Side-chain substitutions in a minibinder against chorismate lyase

A protein surface rich in arginine and lysine poses an awkward chemical problem. Its charged groups are well solvated, and a partner must repay the cost of displacing that water while also fitting the hydrocarbon stems and uncharged residues between them. The site considered here, formed mostly by β-strands of 4-hydroxybenzoate synthetase (chorismate lyase) from Nitrososphaera, is such a surface. All structures and binding effects described below are computed rather than measured.

The target sequence is: MMVTTMTKEEAAGDFGRTVLEMIAALERRKGATLSIEQKILLAETGTVEQVLSILTGSAVKVKVVRQTLADSVIRREVIISSAASGRLLVRARSKVYCKVLPAEIVNKLMQEKRGIGTIIHNAGLETCRRLVRFGLGPGKHHPYRVYRIMHKGKTAFEIREDILI

The starting design, a minibinder of 78 residues, is: DEDEDEDDDEELRRARRAFRRIFRKNGLDAKEPLKGLTDEEILDVYFDEASDVEPLGEDDKDYKKALRRVMRHIRRLQ

Structure prediction before any mutation:
Amino acid sequence: MMVTTMTKEEAAGDFGRTVLEMIAALERRKGATLSIEQKILLAETGTVEQVLSILTGSAVKVKVVRQTLADSVIRREVIISSAASGRLLVRARSKVYCKVLPAEIVNKLMQEKRGIGTIIHNAGLETCRRLVRFGLGPGKHHPYRVYRIMHKGKTAFEIREDILI
Amino acid sequence: DEDEDEDDDEELRRARRAFRRIFRKNGLDAKEPLKGLTDEEILDVYFDEASDVEPLGEDDKDYKKALRRVMRHIRRLQ
Repeated sequence: MMVTTMTKEEAAGDFGRTVLEMIAALERRKGATLSIEQKILLAETGTVEQVLSILTGSAVKVKVVRQTLADSVIRREVIISSAASGRLLVRARSKVYCKVLPAEIVNKLMQEKRGIGTIIHNAGLETCRRLVRFGLGPGKHHPYRVYRIMHKGKTAFEIREDILI
Repeated sequence: DEDEDEDDDEELRRARRAFRRIFRKNGLDAKEPLKGLTDEEILDVYFDEASDVEPLGEDDKDYKKALRRVMRHIRRLQ
């Protein structure tokens, strides 16, 4: 009996191995070696703000640079930077499918004050992540990840995060 | 095109298929608007401008709006 050797992202132990294989494949395909910090940021499934704070030793600031609402989809771009140094750490671009979400969550997103991860966490929203892709952005120095946040089996968010550190 | 398929991930194939549909629905050549873009540029335009079409439904007005966003983005890259 093969005990869940092809377990998807929802299985705890197998997710770590899948992510390592995806990072290794990216490094081979692009001829690149990612730093341990970049690998952690690609792989983490909590809140990227907390991980960035730990890695940099500083609180971070989230700034919503642009946000529009059209056809029940919020498109938003945020920059996450070190509060201490101002260093740019992550640029995130997101699509929010408002019809999938409770109105409370949509309202908090429209305030443009907090990151998506923080809003989800504070509301206690039941979600799971589906990793879509790892890649290297223009210039081949900054890895990025694309993932979806699912709510009740539907895509609630699609997020691309460019890791600038 | 075997070169594209053998080395590319599934997301690039989805992106190219989505763009082909968007362009054809609007009377354009299926490949010409993407000519000269790198794979990463194609994926970047796809994420920003086209990946949401499927979740919202696919009537003609959705494809027309998507085309405008896609072409604006591509023109900025050139």

This design cannot be placed on the target with confidence. In each round, substitutions are made in the running best, and the variant is compared with it.

Round 1 makes L56Q in helix 2 of the binder, where the leucine has no assignable partner. The resulting design is predicted to bind about as tightly as the running best, which remains the starting design. Q56 forms no lasting contact with the target, so the change from nonpolar to polar says little here.

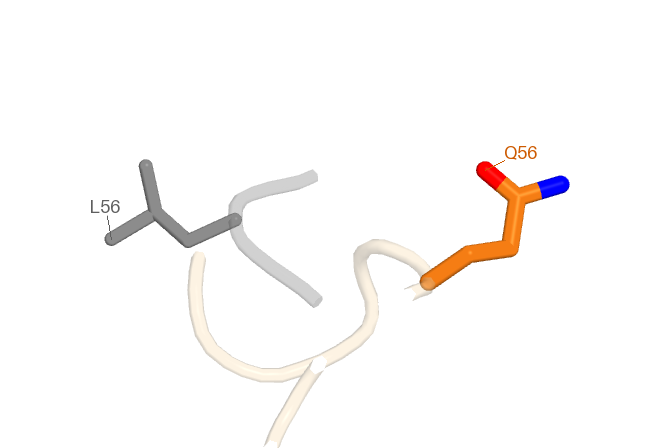
L56Q is shown with the old binder superimposed on the new pose, the old side chain gray and the new one orange, while target residues, blue in close-ups, are too distant to appear. These views use one predicted model apiece and draw its polar contacts as dashes; the discussion ignores those that don't recur across predictions.

Round 2 pairs P55A in helix 2 with Y63H in helix 3, again with no reliable contacts for the old residues. Predicted affinity is essentially flat, and neither substitution is kept. Alanine generally suits a helix better than proline, but this variant still lacks a dependable placement.

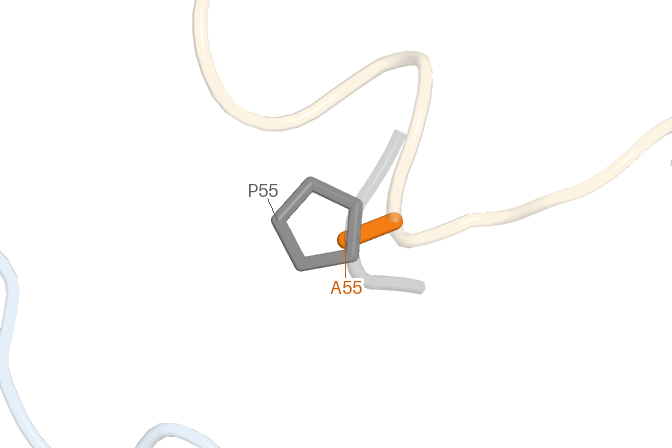
P55A is shown with the old binder superimposed on the new pose and no target residue within range.

Round 3 makes T38D/K61E, in a loop and in helix 3 respectively, where the old residues' partners are likewise unknown. The variant's modelled affinity appears higher, and it becomes the running best. The binder now has a defined pose, although neither D38 nor E61 steadily touches the target. Added negative charge may favor association with a basic surface at long range, but direct contacts do not explain the gain, and the substitutions cannot be credited separately.

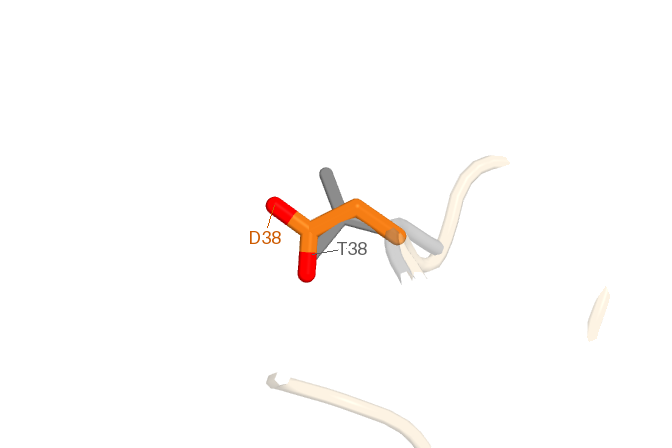
T38D is shown with no target residue near enough to draw.

Round 4 makes F47L/D52E in helix 2. F47 lies against target R93, V146, E158, I159 and R160 and has a backbone hydrogen bond to K95, while D52 forms salt bridges with target R75 and K95 and rests against Y97. When the pair is modelled, the complex is greatly destabilized, and the variant is dropped. No reliable pose remains. Leucine lacks the broad face of the ring, and glutamate carries its charge farther from the helix, so either could spoil the fit despite looking conservative.

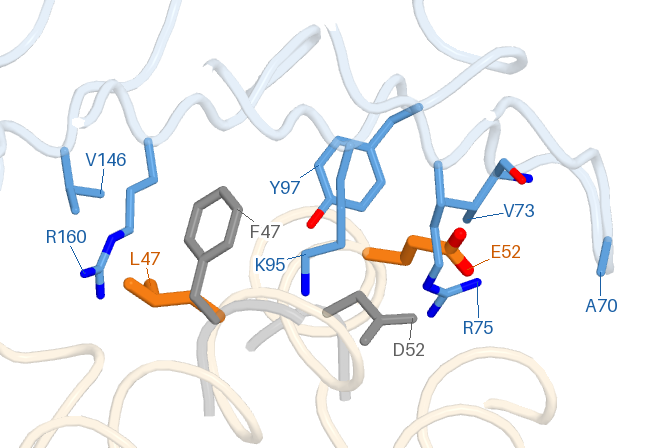
F47L/D52E is superimposed on the earlier design's pose, near target R75, K95, Y97, V146 and R160.

Round 5 makes P55L/L56Q in helix 2, where P55 has no regular partner and L56 touches target Y97. For this binder, the pair is predicted to help binding, and it is carried forward. L55 now meets target Y97 and T155, and Q56 stays against Y97, although binder D52 loses its salt bridge to target K95. The new nonpolar contact is a plausible source of the gain, perhaps helped by removing proline from a helix. L56Q has been tested alone only in a design without a settled pose, so its share is uncertain.

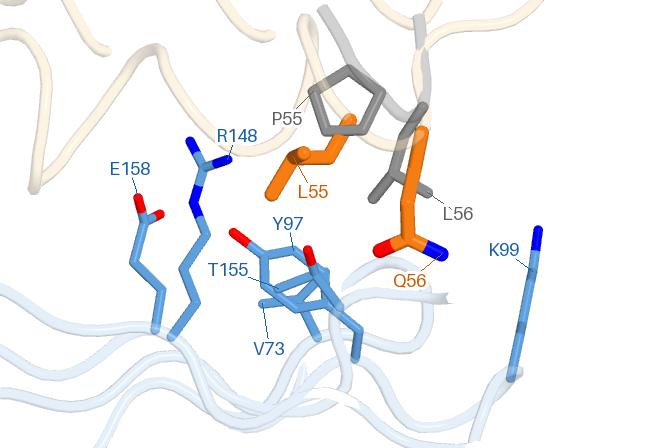
P55L/L56Q is shown with nearby target residues, including V73, Y97, T155 and E158.

Round 6 makes F47Q/L55T. F47 occupies the target patch around V146 and I159, flanked by R93 and R160, and L55 contacts target Y97 and T155. These substitutions are expected to lower affinity sharply and are not kept. The binder can no longer be placed reliably. Both changes put polar groups where hydrocarbon had been packed, which probably makes burial less favorable. The result agrees with round 4 in suggesting a need for F47, though neither round isolates it.

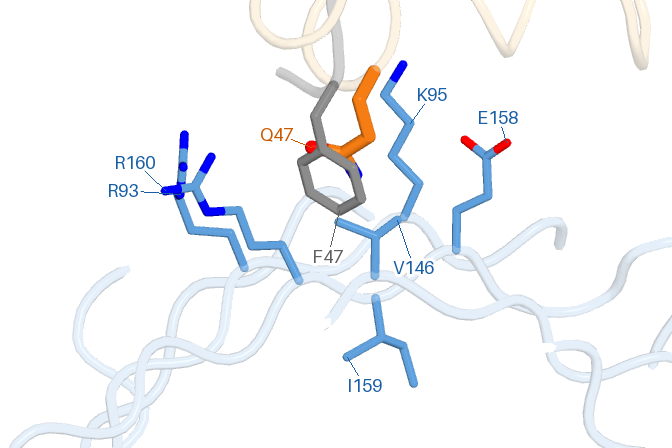
F47Q is shown among target R93, K95, V146, E158, I159 and R160.

Round 7 makes D5S/D48Q/E49L. Loop residue D5 has no steady partner. In helix 2, D48 packs and forms a salt bridge with target R93 and has a backbone hydrogen bond to R75, which binder E49 only grazes. The resulting design is predicted to bind far more loosely than the running best and is discarded. Its pose is unresolved. Loss of the D48 charge pair is the most direct explanation, but every substitution here removes an acid, so weaker overall attraction may contribute.

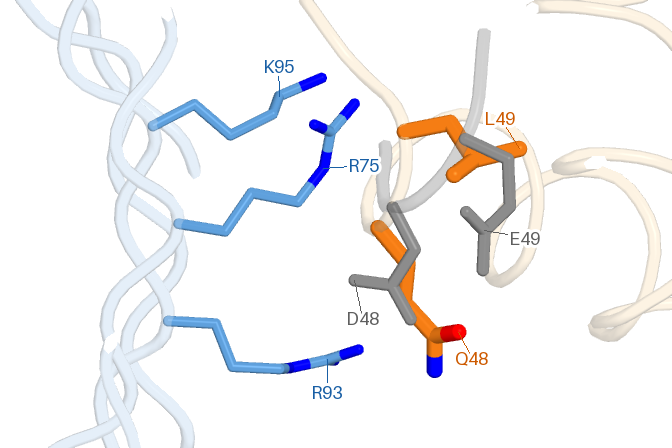
D48Q/E49L is superimposed on the earlier design's pose, beside target R75, R93 and K95.

Round 8 makes E2W/D9W/D44Q. In the N-terminal loop, E2 has no regular contact and D9 pairs with target R133, while D44 in helix 2 forms salt bridges with target R93 and R160. Predicted affinity is down by a wide margin, and the running best stands. Neither tryptophan settles on the target, and Q44 only brushes R93 and R160. An amide can accept hydrogen bonds from arginine but cannot balance its charge, so the lost salt bridges are the likely cost.

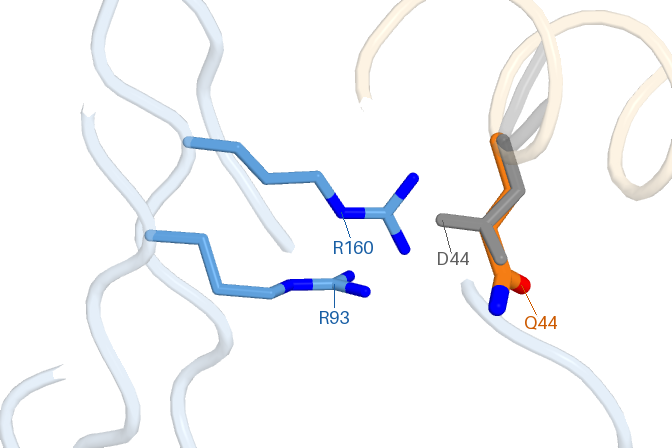
D44Q is shown beside target R93 and R160.

Round 9 makes D9Y/D52L, replacing the loop partner of target R133 and the helix 2 aspartate that pairs with target R75 and touches Y97. Modelled affinity appears much lower, and the variant is set aside. Y9 finds no stable partner, L52 scarcely reaches R75, and the binder shifts. Binder E40 and D44 gain packing against target K30 and R160, respectively, but binder E11 leaves V132, F47 leaves V146, and S51 loses its hydrogen bond to E158. The replaced acids may therefore help to hold the whole interface in register.

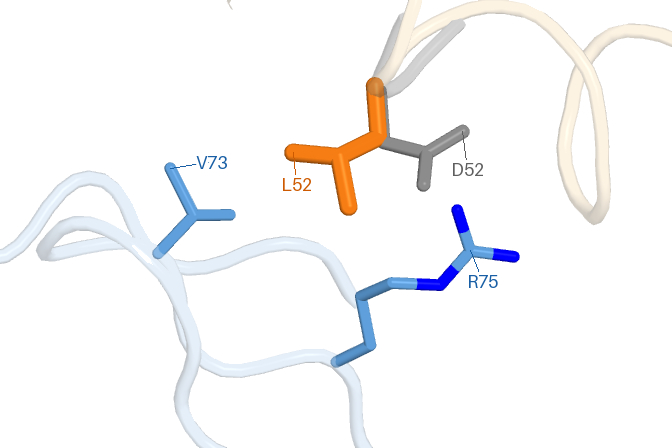
D52L is shown near target V73 and R75, with the old binder superimposed on the new pose.

Round 10 makes E10P/E54D/D62Q, in helices 1, 2 and 3 respectively, at positions with no persistent target contact. When these are modelled, the complex is stabilized, and all three enter the running best. The new residues also make no steady contact, and binder L55 loses its packing against target T155, so the contacts do not account for the gain. Proline is often well accommodated at the start of a helix, and an effect on the binder's own shape is possible.

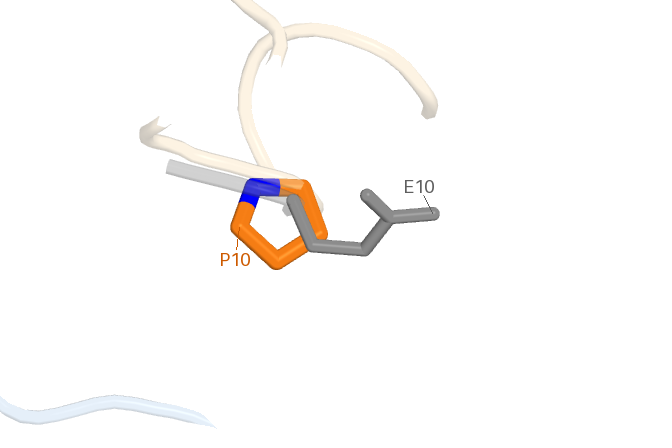
E10P is shown with no target residue in drawing range.

Round 11 makes E11Q/E40R/L55D. E11 in helix 1 rests on target V132 and R133. In helix 2, E40 forms salt bridges with target K30 and R133, lies against L136 and Y144, and hydrogen-bonds to Y144, while L55 touches target Y97 and E158. For this binder, the combination is predicted to hinder binding severely, and it is rejected. No trustworthy pose survives. R40 would face positive charges, and D55 would bring an acid toward target E158 in place of nonpolar packing. Either could be costly, and an effect of E11Q cannot be excluded.

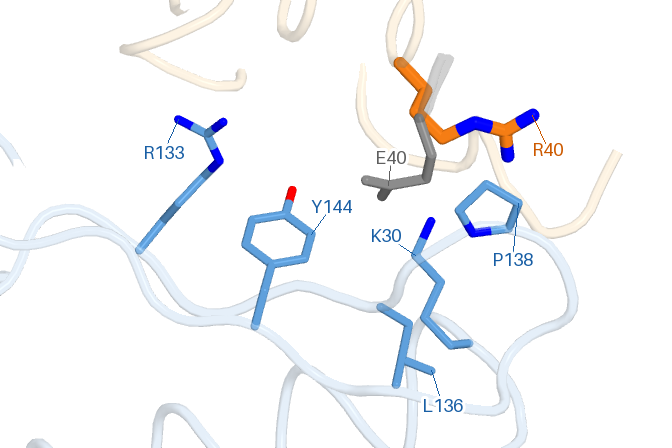
E40R is shown with target K30, R133, L136, P138 and Y144.

Round 12 makes Q56Y alone, at a helix 2 position where glutamine touches target Y97. The substitution is expected to raise affinity and is carried forward. Y56 keeps the Y97 contact, extends to target V100 and hydrogen-bonds to the backbone of T155, while binder L55 regains its contact with T155. Here the gain belongs to a single change. Tyrosine probably suits the position because its ring offers a broad packing surface and its hydroxyl can reach a backbone partner.

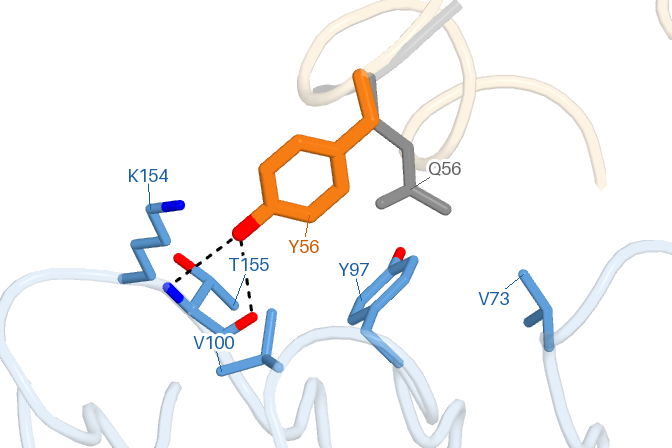
Q56Y is shown among target V73, Y97, V100, K154 and T155.

Round 13 makes L55V/Y56Q. L55 lies against target Y97, T155 and E158, and Y56 engages Y97, V100 and the T155 backbone. The resulting design is predicted to be a looser binder than the running best and is not retained. V55 keeps Y97 and T155 but loses E158. Q56 keeps Y97 and hydrogen-bonds to the backbone of target D71, but gives up V100 and T155. Reversing round 12 could explain the decline by itself, which leaves the effect of valine open.

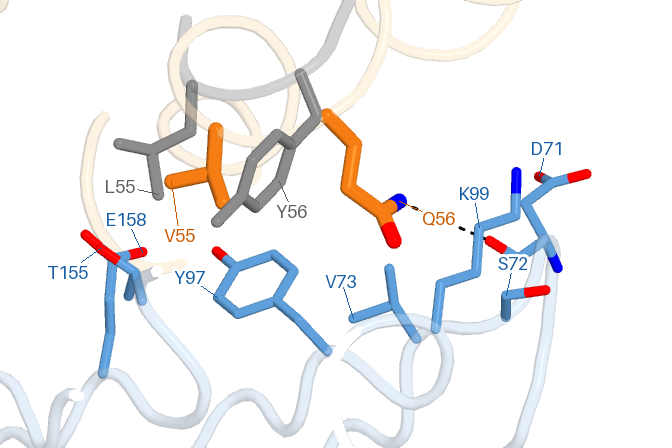
L55V/Y56Q is shown with nearby target residues, including D71, Y97, T155 and E158.

Round 14 makes E40D/D44E in helix 2, where E40 engages target K30, R133 and Y144, and D44 pairs with R93 and R160. Predicted affinity is about level, so the running best is unchanged. D40 preserves the salt bridges and the Y144 contacts and also touches target L136. E44 lies against R93 and R160 but forms a salt bridge only with R93, and binder E11 gains one with target R148. These positions seem to tolerate a change of length when charge is conserved, although opposing effects could be cancelling.

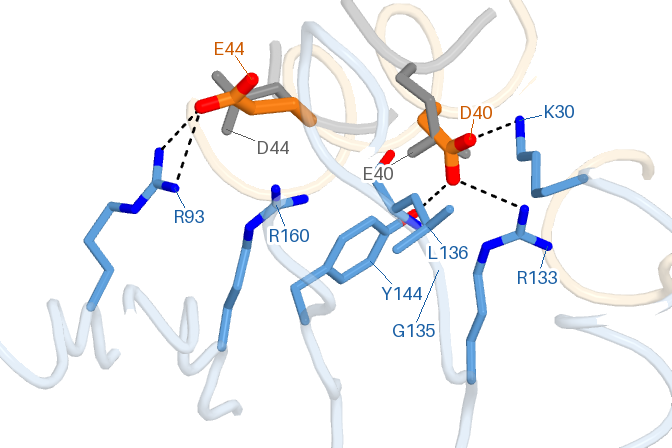
E40D/D44E is shown with nearby target residues, including K30, R93, R133, Y144 and R160.

Round 15 makes L43V/Y56Q in helix 2. L43 rests against target R133, and Y56 again contacts Y97, V100 and the T155 backbone. The variant's computed affinity appears lower, and it is dropped. V43 still touches R133, whereas Q56 retains only Y97. As in round 13, removal of the tyrosine is the likelier cause, and the valine cannot be judged separately.

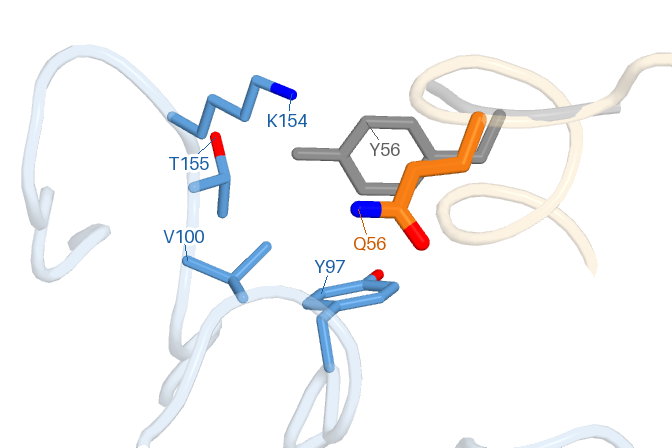
Y56Q is shown beside target Y97, V100, K154 and T155.

Round 16 makes D5L/R69G. Loop residue D5 has no lasting contact, while R69 in helix 3 lies against target R75 despite their like charges. When the pair is modelled, the complex is strongly destabilized, and neither change is kept. Neither new residue holds a target contact. Binder F47 loses its packing against target K95, while D52 regains a salt bridge to that lysine. Arginines can stack, and glycine may weaken the helix as well as remove that packing. The loss of negative charge at position 5 could also matter.

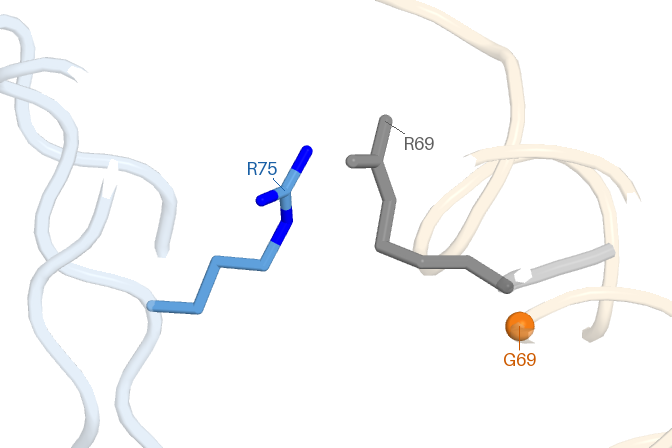
R69G is shown beside target R75.

Round 17 makes Y56D, replacing the ring that contacts target Y97, V100 and the T155 backbone. The substitution is expected to lower affinity greatly and is not adopted. D56 has no steady partner, binder L55 leaves Y97 and T155, and F47 loses its packing against K95. Binder D52 gains a salt bridge with K95, but E11 comes close to the like charge of target E158. A short, strongly hydrated acid apparently cannot sustain the packing that tyrosine, and to a lesser extent glutamine, provides here.

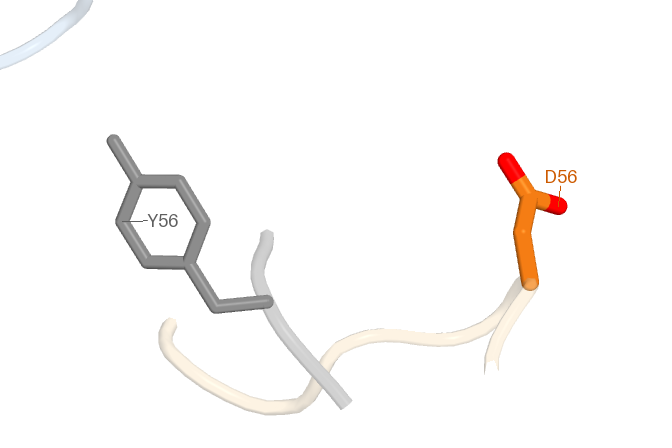
Y56D is shown with the old binder superimposed on the new pose and no target residue close enough to draw.

The best design overall is that of round 12, which differs from the start by E10P/T38D/E54D/P55L/L56Y/K61E/D62Q. It is predicted to bind far better than the starting design, through a confidently modelled interface.

Its sequence is: DEDEDEDDDPELRRARRAFRRIFRKNGLDAKEPLKGLDDEEILDVYFDEASDVDLYGEDDEQYKKALRRVMRHIRRLQ

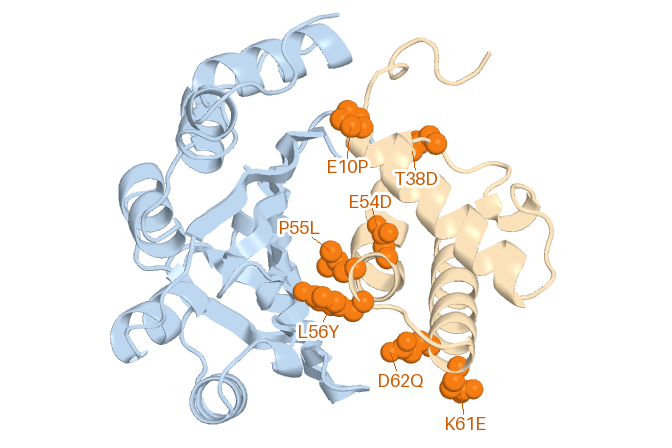
The final complex is shown with the target pale blue, the binder pale orange and the side chains that differ from the start as orange spheres.

For this target, the predictions favor a binder whose helix 2 presents acids to the basic residues and larger uncharged side chains to the patches between and beside them. Binder E40 pairs with target K30 and R133, D44 with R93 and R160, D48 with R93, and D52 with R75, supported by loop residue D9 at R133. Aspartate and glutamate can be exchanged together at positions 40 and 44, but that freedom should not be assumed at 52. The favored packing residues are phenylalanine at 47, against target V146 and I159, and leucine at 55 with tyrosine at 56, against Y97. Of these preferences, only the tyrosine rests on single substitutions. Binder S51 adds hydrogen bonds to target K95 and E158, and K65 pairs with target D71, though neither is tested.

The predictions disfavor variants that neutralize or reverse the interface acids, replace the ring at 47, or put small polar residues at 55 or 56. They also caution against removing binder R69 merely because it lies near a like charge. Negative charge is favored where it meets a cationic partner, whereas the patch around target Y97 and V100 is modelled as best served by an aromatic side chain that can also form a hydrogen bond.